Client: The chemical problem at this site is that acidic side chains crowd around a greasy patch, so a binder must supply positive charge and a large hydrophobic group side by side. The target is a plant antimicrobial peptide domain-containing protein from Aeropyrum, and the binder is a nanobody. Both are numbered sequentially along the chains shown.
Target sequence: MGSGDNGRESLEEALERTLEELSLLIGKKLVGVALSTYALELVFEDCRVVAVSPSPGIPELRVSSLEEGECRCLKECLEKHGIGKEETQDCMDACIESTYKEAGGGEG
Starting nanobody: DVQLVESGGGLVQPGGSLRLSCAASGRPISRYPTGWFRQAPGKEREFVVAINVYGDTYDAVSLEGRFTISRDNAKNTVYLQINSLRPEDTAVYYCASRRGWRGNLSTDPSKYAYWGQGTLVTVSS

Predicted complex (target, then binder):
Amino acid sequence: MGSGDNGRESLEEALERTLEELSLLIGKKLVGVALSTYALELVFEDCRVVAVSPSPGIPELRVSSLEEGECRCLKECLEKHGIGKEETQDCMDACIESTYKEAGGGEG
Amino acid sequence: DVQLVESGGGLVQPGGSLRLSCAASGRPISRYPTGWFRQAPGKEREFVVAINVYGDTYDAVSLEGRFTISRDNAKNTVYLQINSLRPEDTAVYYCASRRGWRGNLSTDPSKYAYWGQGTLVTVSS
């Protein structure tokens, strides 16, 4: 399994990395979910995101963190409107647009 | 104010290639699904290809993989690469994006809130 994968991560290495990344989420509150055609996304209170995508064999898992501005928006919107509310989504859209404009990226 | 502006259309010969651009403003394109649609004269607007927030892509099966979407987050721009152009690819091409942070992308154009003005691609017969 290990040394025969032509320099790519072995299945065992991928499973170990995945377990380590997921273990960091133990005890963290799930604050958002999304499902698209190609991914299931789980968003956690510490701004970590787990994305699950189909692939041959084991589904691909990606663990990442929201950008600082996006993370700030999430914390503010959750505090203001709560988990799983449509108002939280609207709050996120507005906050992200405002943050982007303040950073000079919204000039059109 | 979210805006999308397409560019790169023009007249091309069959078998040629073309890259279209969709420059976005008002919000980061990487946080919302973005899709390309097209509308040929006398036809309904049809789905071409889309990219989700993770960079995964999916395309209309009928287009046989000739259309590739990509994204440059630093430029806040989405691209459509069109290869092996055919006369039936002649259409106005639109980029579109949805409301809702991390919302689902659909092949249904009625689900998209923001649309560009379109760019015309003409493939000579």
């Amino acid at each position: 399994m290990g040394s025969g994968d032509n320099g790519r991560e072995s299945l065992e290495e991928a499973l170990e990395r995945t377990l380590e990344e997921l273990s960091l989420l133990i005890g963290k509150k799930l604050v958002g979910v999304a499902l698209s055609t190609y991914a299931l996304e789980l968003v956690f209170e510490d701004c970590r995101v787990v994305a699950v995508s189909p692939s041959p064999g084991i589904p691909e898992l990606r663990v990442s963190s929201l950008e600082e501005g996006e993370c700030r928006c999430l914390k503010e919107c959750l505090e203001k409107h709560g988990i799983g509310k449509e108002e939280t989504q609207d709050c996120m859209d507005a906050c992200i647009e405002s943050t982007y404009k303040e950073a000079g990226g919204g000039e059109g | 104010d979210v805006q999308l502006v397409e560019s790169g259309g023009g007249l091309v010969q069959p078998g040629g290639s073309l890259r279209l651009s969709c420059a976005a403003s008002g919000r980061p394109i990487s946080r919302y699904p973005t899709g390309w649609f097209r509308q040929a004269p006398g036809k309904e607007r049809e789905f071409v290809v889309a990219i989700n927030v993770y960079g995964d892509t999916y395309d209309a099966v009928s287009l046989e993989g000739r259309f590739t979407i990509s994204r440059d987050n630093a430029k806040n721009t989405v691209y459509l690469q069109i290869n092996s152009l055919r006369p039936e690819d002649t259409a106005v091409y639109y980029c579109a994006s949805r409301r809702g942070w991390r919302g689902n992308l659909s092949t249904d154009p009625s689900k998209y809130a923001y649309w560009g003005q379109g760019t015309l691609v003409t493939v000579s017969s």

Consultant: All the structures and outcomes here are a prediction model's reading of the interface, not laboratory measurements. In the starting model, the binder's Trp101 covers the target's Leu66, Leu74, Met92 and Ile96, while its Arg31 and Arg102 pair with the target's Glu70. That design is the first baseline.

Client: What is the effect of Arg27Thr with Tyr32Lys on the binder's affinity for the target?

Consultant: Predicted affinity decreases. In the baseline, Arg27 packs against the target's Glu97 and Tyr32 hydrogen-bonds to its Asp93; neither replacement is placed with confidence. Threonine brings no positive charge to Glu97, which may contribute, but the pair can't be separated. The baseline stays.

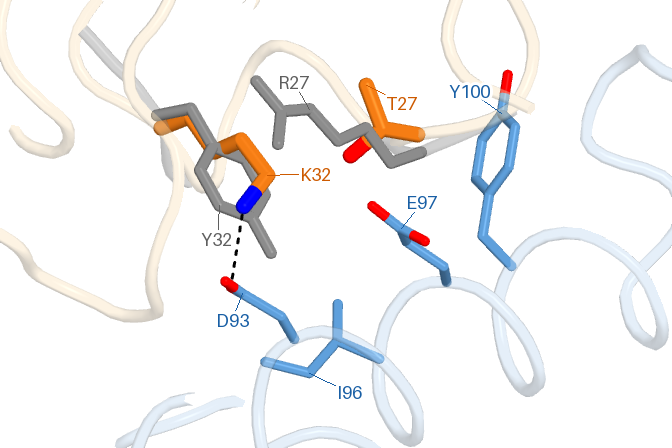
Arg27Thr and Tyr32Lys, with old side chains gray, new ones orange, and the target's Asp93, Ile96, Glu97 and Tyr100 blue. Each close-up shows one of several predicted models, with close polar atoms joined by dashes; the text follows the consensus of the predictions, so the two can differ.

Client: Is Tyr54Gln likely to make the binder stickier toward the target?

Consultant: No, the prediction is essentially unchanged. Tyr54 hydrogen-bonds to the target's Glu41 and packs on Glu41, Ala51 and Arg62. Gln54 keeps the hydrogen bond and the Glu41 packing but loses the rest. Probably a polar side chain is enough to hold Glu41 here. The baseline is kept.

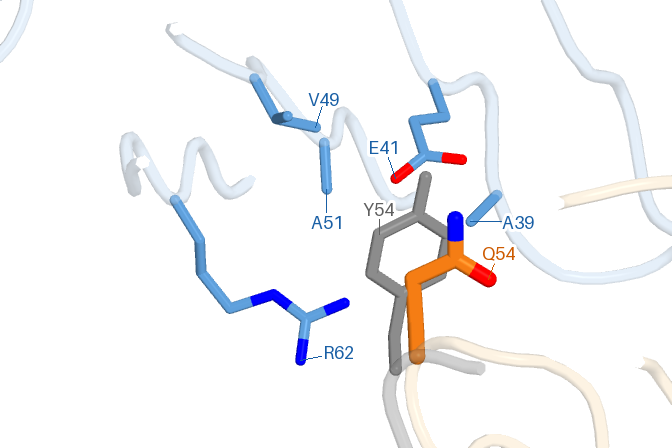
Tyr54Gln beside the target's Ala39, Glu41, Val49, Ala51 and Arg62.

Client: How would you classify the effect of Arg31Asn plus Arg102His on binding: increased, decreased or unchanged?

Consultant: Decreased, by prediction. Arg31 forms salt bridges with the target's Glu67 and Glu70, and Arg102 with Glu41 and Glu70. Neither new side chain settles confidently. The likely cost is positive charge facing those acids, though this mutant doesn't show which loss matters more. The baseline stands.

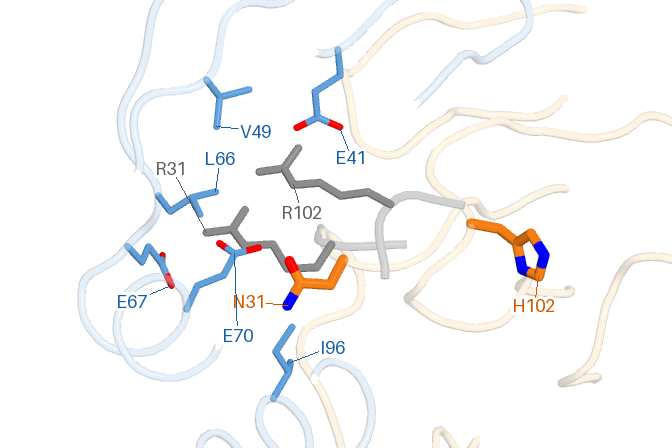
Arg31Asn and Arg102His laid onto the earlier pose, near the target's Glu41, Val49, Leu66, Glu67, Glu70 and Ile96.

Client: Is binding lower or higher after Trp101Leu?

Consultant: Lower, the model predicts. Trp101 packs on the target's Leu66, Glu70, Leu74, Met92 and Ile96, and hydrogen-bonds to Glu70; its backbone also bonds to Gln89 and Asp93. Leu101 has no confident placement. Leucine is greasy too, but probably too small to fill the same space. The baseline is unchanged.

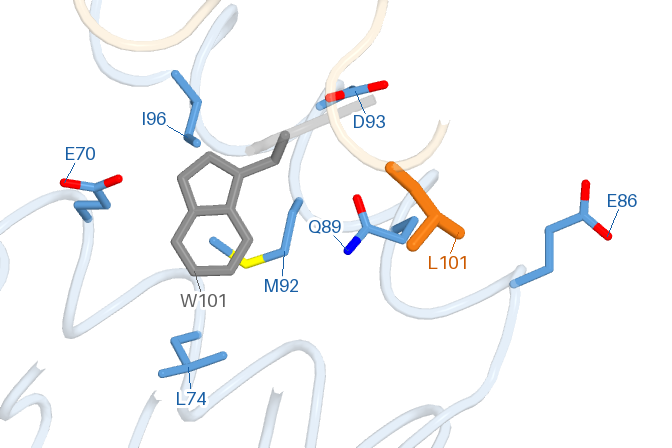
Trp101Leu laid onto the earlier pose, near the target's Glu70, Leu74, Glu86, Gln89, Met92, Asp93 and Ile96.

Client: What does Arg31Asn do to affinity on its own?

Consultant: There is no discernible effect on predicted affinity. Asn31 gives up both salt bridges but still packs on and hydrogen-bonds to the target's Glu70. Elsewhere, the binder's Arg27 loses its packing on Glu97, and Arg102 its packing on Glu41. Asparagine's polarity may partly compensate. So the earlier double mutant's loss needs Arg102His, alone or in combination. The baseline remains.

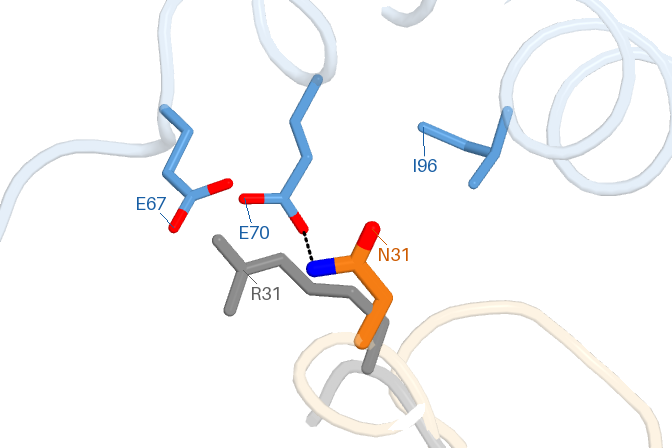
Arg31Asn beside the target's Glu67, Glu70 and Ile96.

Client: Is the binder likely to be stickier with Tyr32Trp and Tyr54Arg?

Consultant: No, it is predicted to be less sticky. Tyr32's hydrogen bond to the target's Asp93 and Tyr54's contacts with Glu41, Ala51 and Arg62 give way to side chains without a confident position. Arg54 may be repelled by the target's Arg62, a problem neutral Gln54 doesn't have. Trp32's share is unknown. The baseline holds.

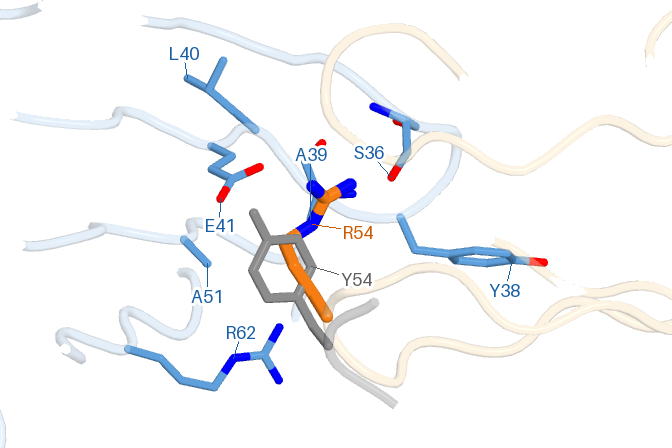
Tyr54Arg, from the mutant with Tyr32Trp, laid onto the earlier pose near the target's Ser36, Tyr38, Ala39, Leu40, Glu41, Ala51 and Arg62.

Client: Is the effect of Arg27Glu with Tyr58Asn an increase, a decrease or no change in binding?

Consultant: A decrease, by prediction. Arg27 packs on the target's Glu97, and Tyr58 on Thr37 and Tyr38; the replacements have no confident placement. Glu27 would put negative charge near Glu97, a plausible source of repulsion. What Tyr58Asn adds can't be told. The baseline stays.

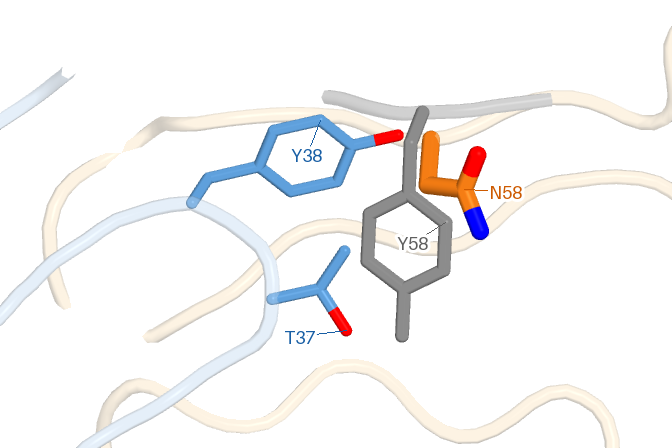
Tyr58Asn, from the mutant with Arg27Glu, laid onto the earlier pose near the target's Thr37 and Tyr38.

Client: Does Asp56Asn with Tyr58Ala leave binding lower or higher?

Consultant: Higher, in the prediction, so this mutant becomes the baseline. Oddly, the direct contacts shrink: Asp56 loses its salt bridge to the target's Arg62 and its packing on Tyr38, leaving Asn56 a slight touch on Ala39, while Ala58 has no steady contact. Tyr54 also stops packing on Arg62. The one gain is a salt bridge from the binder's Arg27 to Glu97, which may help but hardly explains everything.

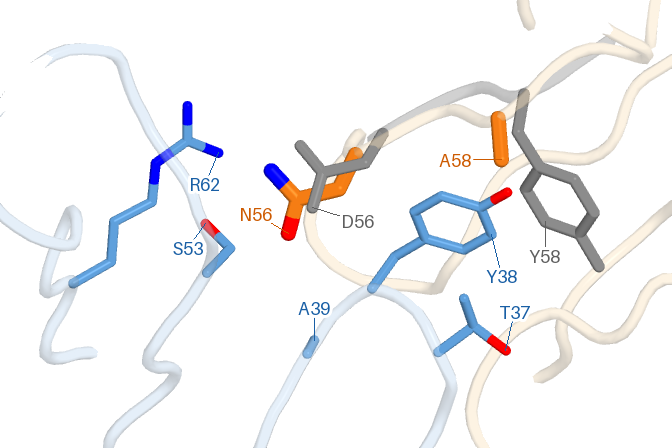
Asp56Asn and Tyr58Ala beside the target's Thr37, Tyr38, Ala39, Ser53 and Arg62.

Client: On this new baseline, how does Arg31Asn with Leu105Val affect affinity?

Consultant: Predicted affinity falls sharply. Arg31 has salt bridges to the target's Glu67 and Glu70, whereas Leu105 has no steady contact; neither new side chain is confidently placed. Asn31 was neutral in the starting design, so either Leu105Val or the changed background must matter. The contacts don't say which. The baseline stays.

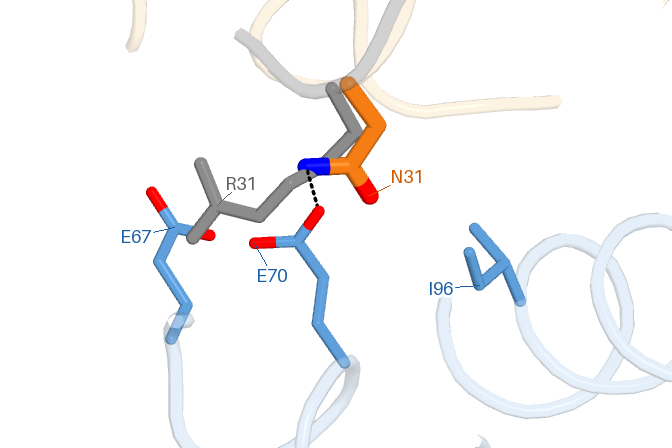
Arg31Asn, from the mutant with Leu105Val, beside the target's Glu67, Glu70 and Ile96.

Client: Is Arg98Tyr likely to make the binder stickier?

Consultant: Yes, it is predicted to be stickier, and it becomes the baseline. Arg98 has no steady contact; Tyr98 packs on and hydrogen-bonds to the target's Asp93. The pose shifts too. Asn56 gains a hydrogen bond to Ser53, and Arg99 a salt bridge to Glu97, while Arg27 loses its own bridge there and Pro28 leaves Ile96 and Tyr100. Tyrosine's mix of aromatic surface and polarity probably suits Asp93.

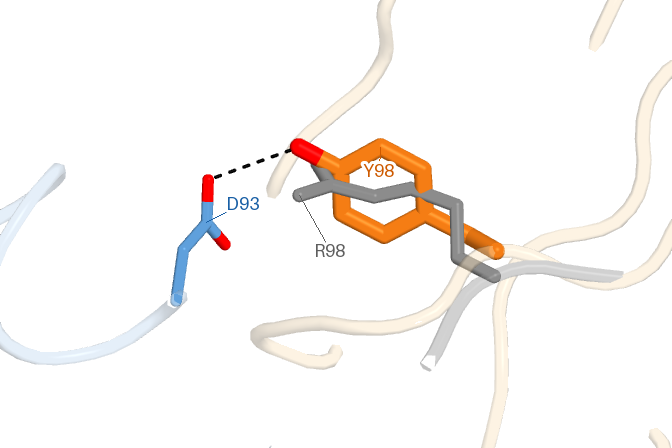
Arg98Tyr, with the old binder laid onto the new pose, near the target's Asp93.

Client: How do you classify Tyr54Phe with Asn104Tyr: increased, decreased or unchanged binding?

Consultant: Strongly decreased, as predicted. Tyr54 hydrogen-bonds to the target's Glu41 and packs on Ala39, Glu41 and Ala51; Asn104 hydrogen-bonds to Thr37 and Asp93. Neither replacement has a confident position. Phenylalanine lacks the hydroxyl, so the side-chain bond to Glu41 is probably lost, but Asn104Tyr may be equally to blame. The baseline is kept.

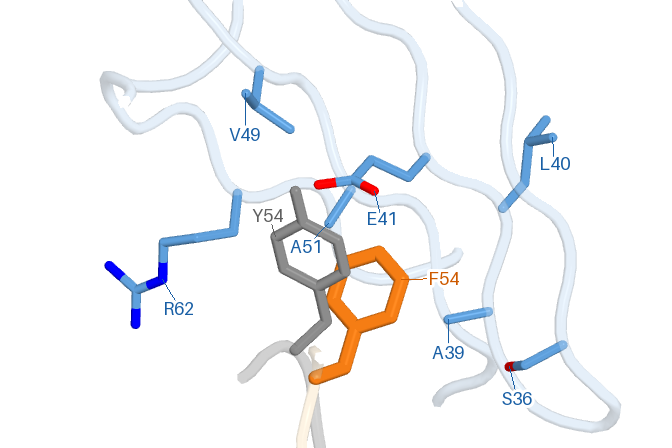
Tyr54Phe, from the mutant with Asn104Tyr, beside the target's Ser36, Ala39, Leu40, Glu41, Val49, Ala51 and Arg62.

Client: Is binding higher or lower after Leu105His?

Consultant: Much lower, by prediction. Leu105 packs on the target's Thr37 and Tyr38, and its backbone hydrogen-bonds to Thr37. His105 packs on Ser36 and Thr37 instead, in a different pose. Histidine is more polar than leucine, which may fit this spot poorly. The baseline holds.

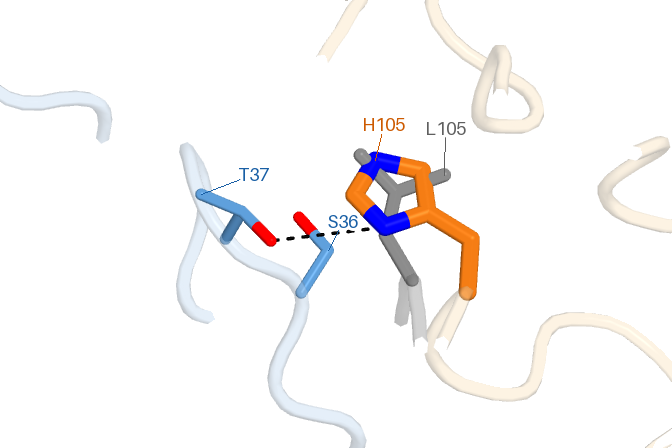
Leu105His, with the old binder laid onto the new pose, near the target's Ser36 and Thr37.

Client: What happens to affinity with Gly100Asn and Arg102Trp?

Consultant: Predicted affinity drops a great deal. Gly100 only grazes the target's Asp93 and Ile96, but Arg102 packs on Leu66 and forms a salt bridge with Glu70. Neither new side chain is placed confidently. Tryptophan can't replace that salt bridge, a likely part of the loss; Gly100Asn may add to it. The baseline stays.

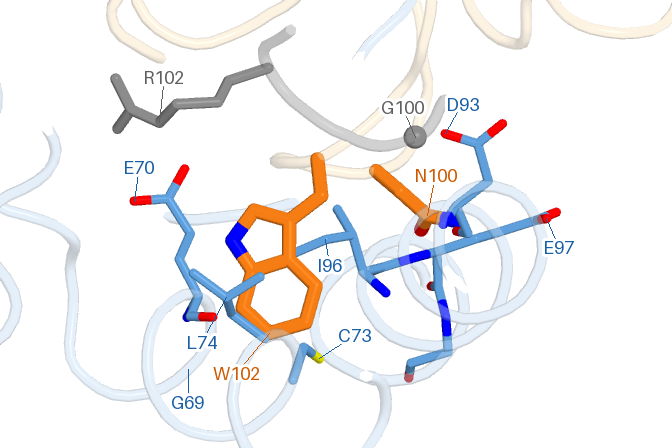
Gly100Asn and Arg102Trp laid onto the earlier pose, near the target's Gly69, Glu70, Cys73, Leu74, Asp93, Ile96, Glu97 and Ser98.

Client: Would Asn56Leu with Arg102Lys be stickier?

Consultant: No, it is predicted to be far less sticky. Asn56 packs on the target's Tyr38 and hydrogen-bonds to Ser53, which leucine's side chain can't do. Lys102 keeps the positive charge that faces Glu70, so charge alone doesn't account for the result. Neither replacement is confidently placed, and their shares are unresolved. The baseline remains.

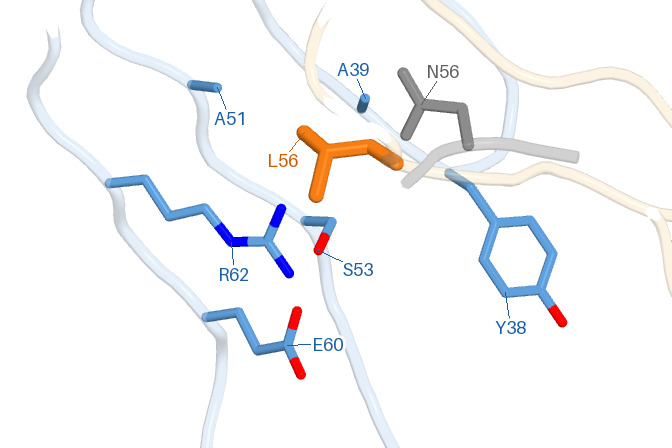
Asn56Leu, from the mutant with Arg102Lys, beside the target's Tyr38, Ala39, Ala51, Ser53, Glu60 and Arg62.

Client: And Tyr32Arg with Tyr54Phe: is binding increased, decreased or unchanged?

Consultant: Decreased, and by a large margin in the prediction. Tyr32 now has only slight contact with the target's Ile96 and Tyr100, while Tyr54 still holds Glu41. Neither new side chain finds a confident place. Losing the tyrosine hydroxyl is again a plausible cause, but Tyr32Arg keeps it from being isolated. The baseline stands.

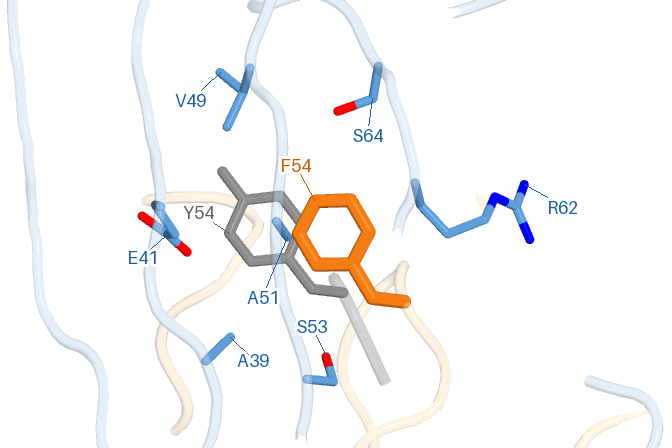
Tyr54Phe, from the mutant with Tyr32Arg, beside the target's Ala39, Glu41, Val49, Ala51, Ser53, Arg62 and Ser64.

Client: Is binding lower or higher with Gly55Gln and Tyr98Glu?

Consultant: Far lower, by prediction. Tyr98 packs on and hydrogen-bonds to the target's Asp93; Gly55 just grazes Arg62. Both replacements lack a confident position. Glu98 would bring negative charge toward Asp93, so repulsion is likely, though Gly55Gln could contribute. The baseline is unchanged.

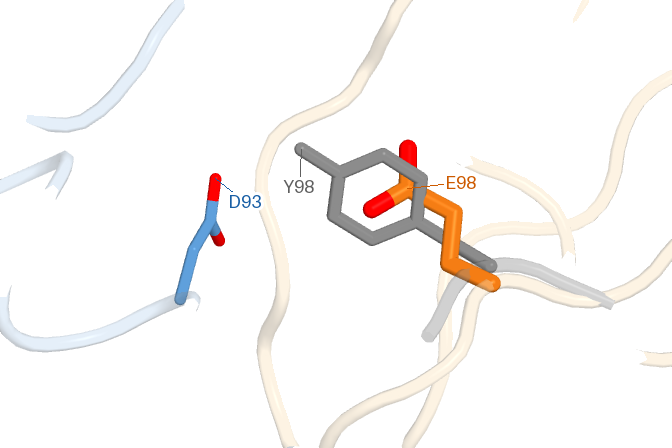
Tyr98Glu, from the mutant with Gly55Gln, laid onto the earlier pose near the target's Asp93.

Client: How does Thr57Asp with Ser97Pro change affinity?

Consultant: Predicted affinity increases, and this mutant is the new baseline. Neither position has steady contact with the target before or after, so any benefit is indirect. The pose shifts: Arg27 gains a salt bridge to the target's Glu67, and Arg102 hydrogen bonds to Ser64 and the backbone of Ser65. Tyr98 loses its packing on Asp93, and Leu105 its packing on Thr37. The contacts don't show which substitution is responsible.

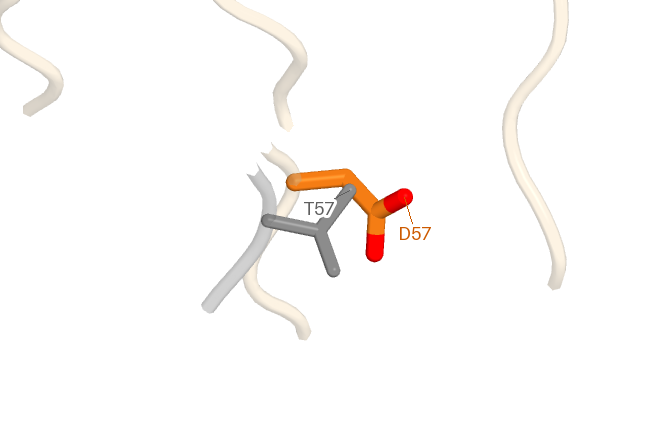
Thr57Asp, from the mutant with Ser97Pro, with no target residue close enough to be drawn.

Client: Is Gly103Ser with Leu105Met likely to make the binder stickier?

Consultant: Yes, likely stickier in the prediction, and it replaces the baseline. Gly103 hydrogen-bonds to the target's Ser36 through its backbone; Ser103 also bonds to Ser36. Met105 keeps Leu105's packing on Tyr38, as a similarly greasy side chain might. Arg31 gains a salt bridge to Glu70, while Arg102 loses its bond to Ser65 and Asn104 its bonds to Thr37. Credit can't be divided between the two.

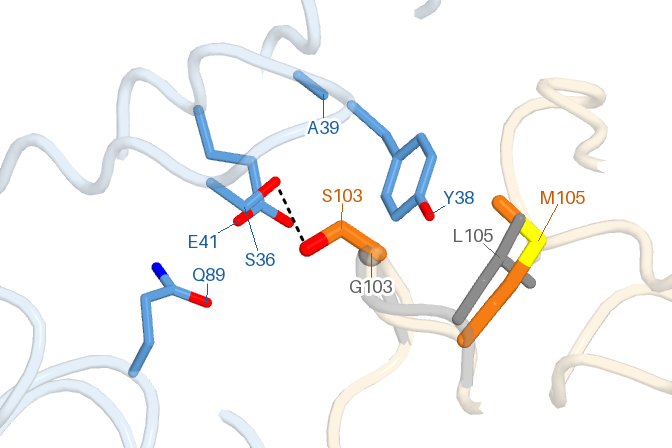
Gly103Ser and Leu105Met beside the target's Ser36, Tyr38, Ala39, Glu41 and Gln89.

Client: Which design is best overall?

Consultant: This last mutant, predicted to be far better than the starting design. It carries Asp56Asn, Thr57Asp, Tyr58Ala, Ser97Pro, Arg98Tyr, Gly103Ser and Leu105Met.
Final nanobody: DVQLVESGGGLVQPGGSLRLSCAASGRPISRYPTGWFRQAPGKEREFVVAINVYGNDADAVSLEGRFTISRDNAKNTVYLQINSLRPEDTAVYYCAPYRGWRSNMSTDPSKYAYWGQGTLVTVSS

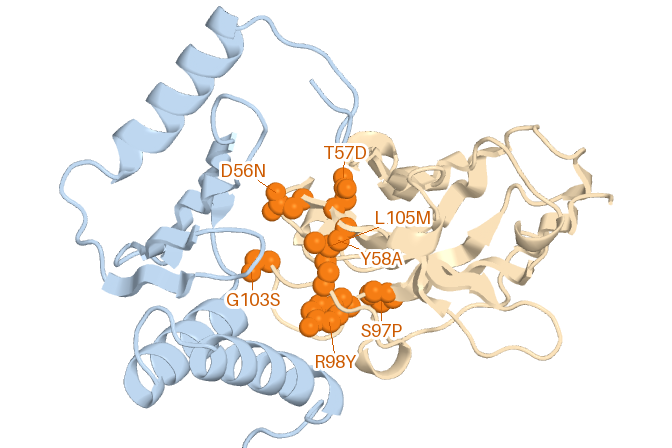
The whole final complex, with the target pale blue, the binder pale orange, and side chains that differ from the start as orange spheres.

Client: What does this target want from a binder?

Consultant: The predictions favor a large aromatic at 101: Trp101 covers the greasy patch of Leu66, Leu74, Met92 and Ile96, and leucine alone fails there. Around it, they favor positive charge facing the target's acids. Arg102 meets Glu70, and histidine, tryptophan and lysine all lose there, though always alongside another substitution. Arg27 and Arg31 also serve the acidic rim, but Asn31 alone is neutral in the starting design.

Position 54 wants a side chain that can hydrogen-bond to Glu41. Tyrosine does this, glutamine does about as well in the starting design, and phenylalanine and arginine lose only in pairs. Tyr98 suits Asp93; an acid there looks unwise, though that too is tested only in a pair. Asn56, small and polar, reaches Ser53, while Met105 gives Tyr38 a greasy partner where histidine alone does badly.

Avoid negative charge near Asp93 or Glu97, and don't judge a substitution by its own contacts alone: some predicted gains come with shifts elsewhere in the interface.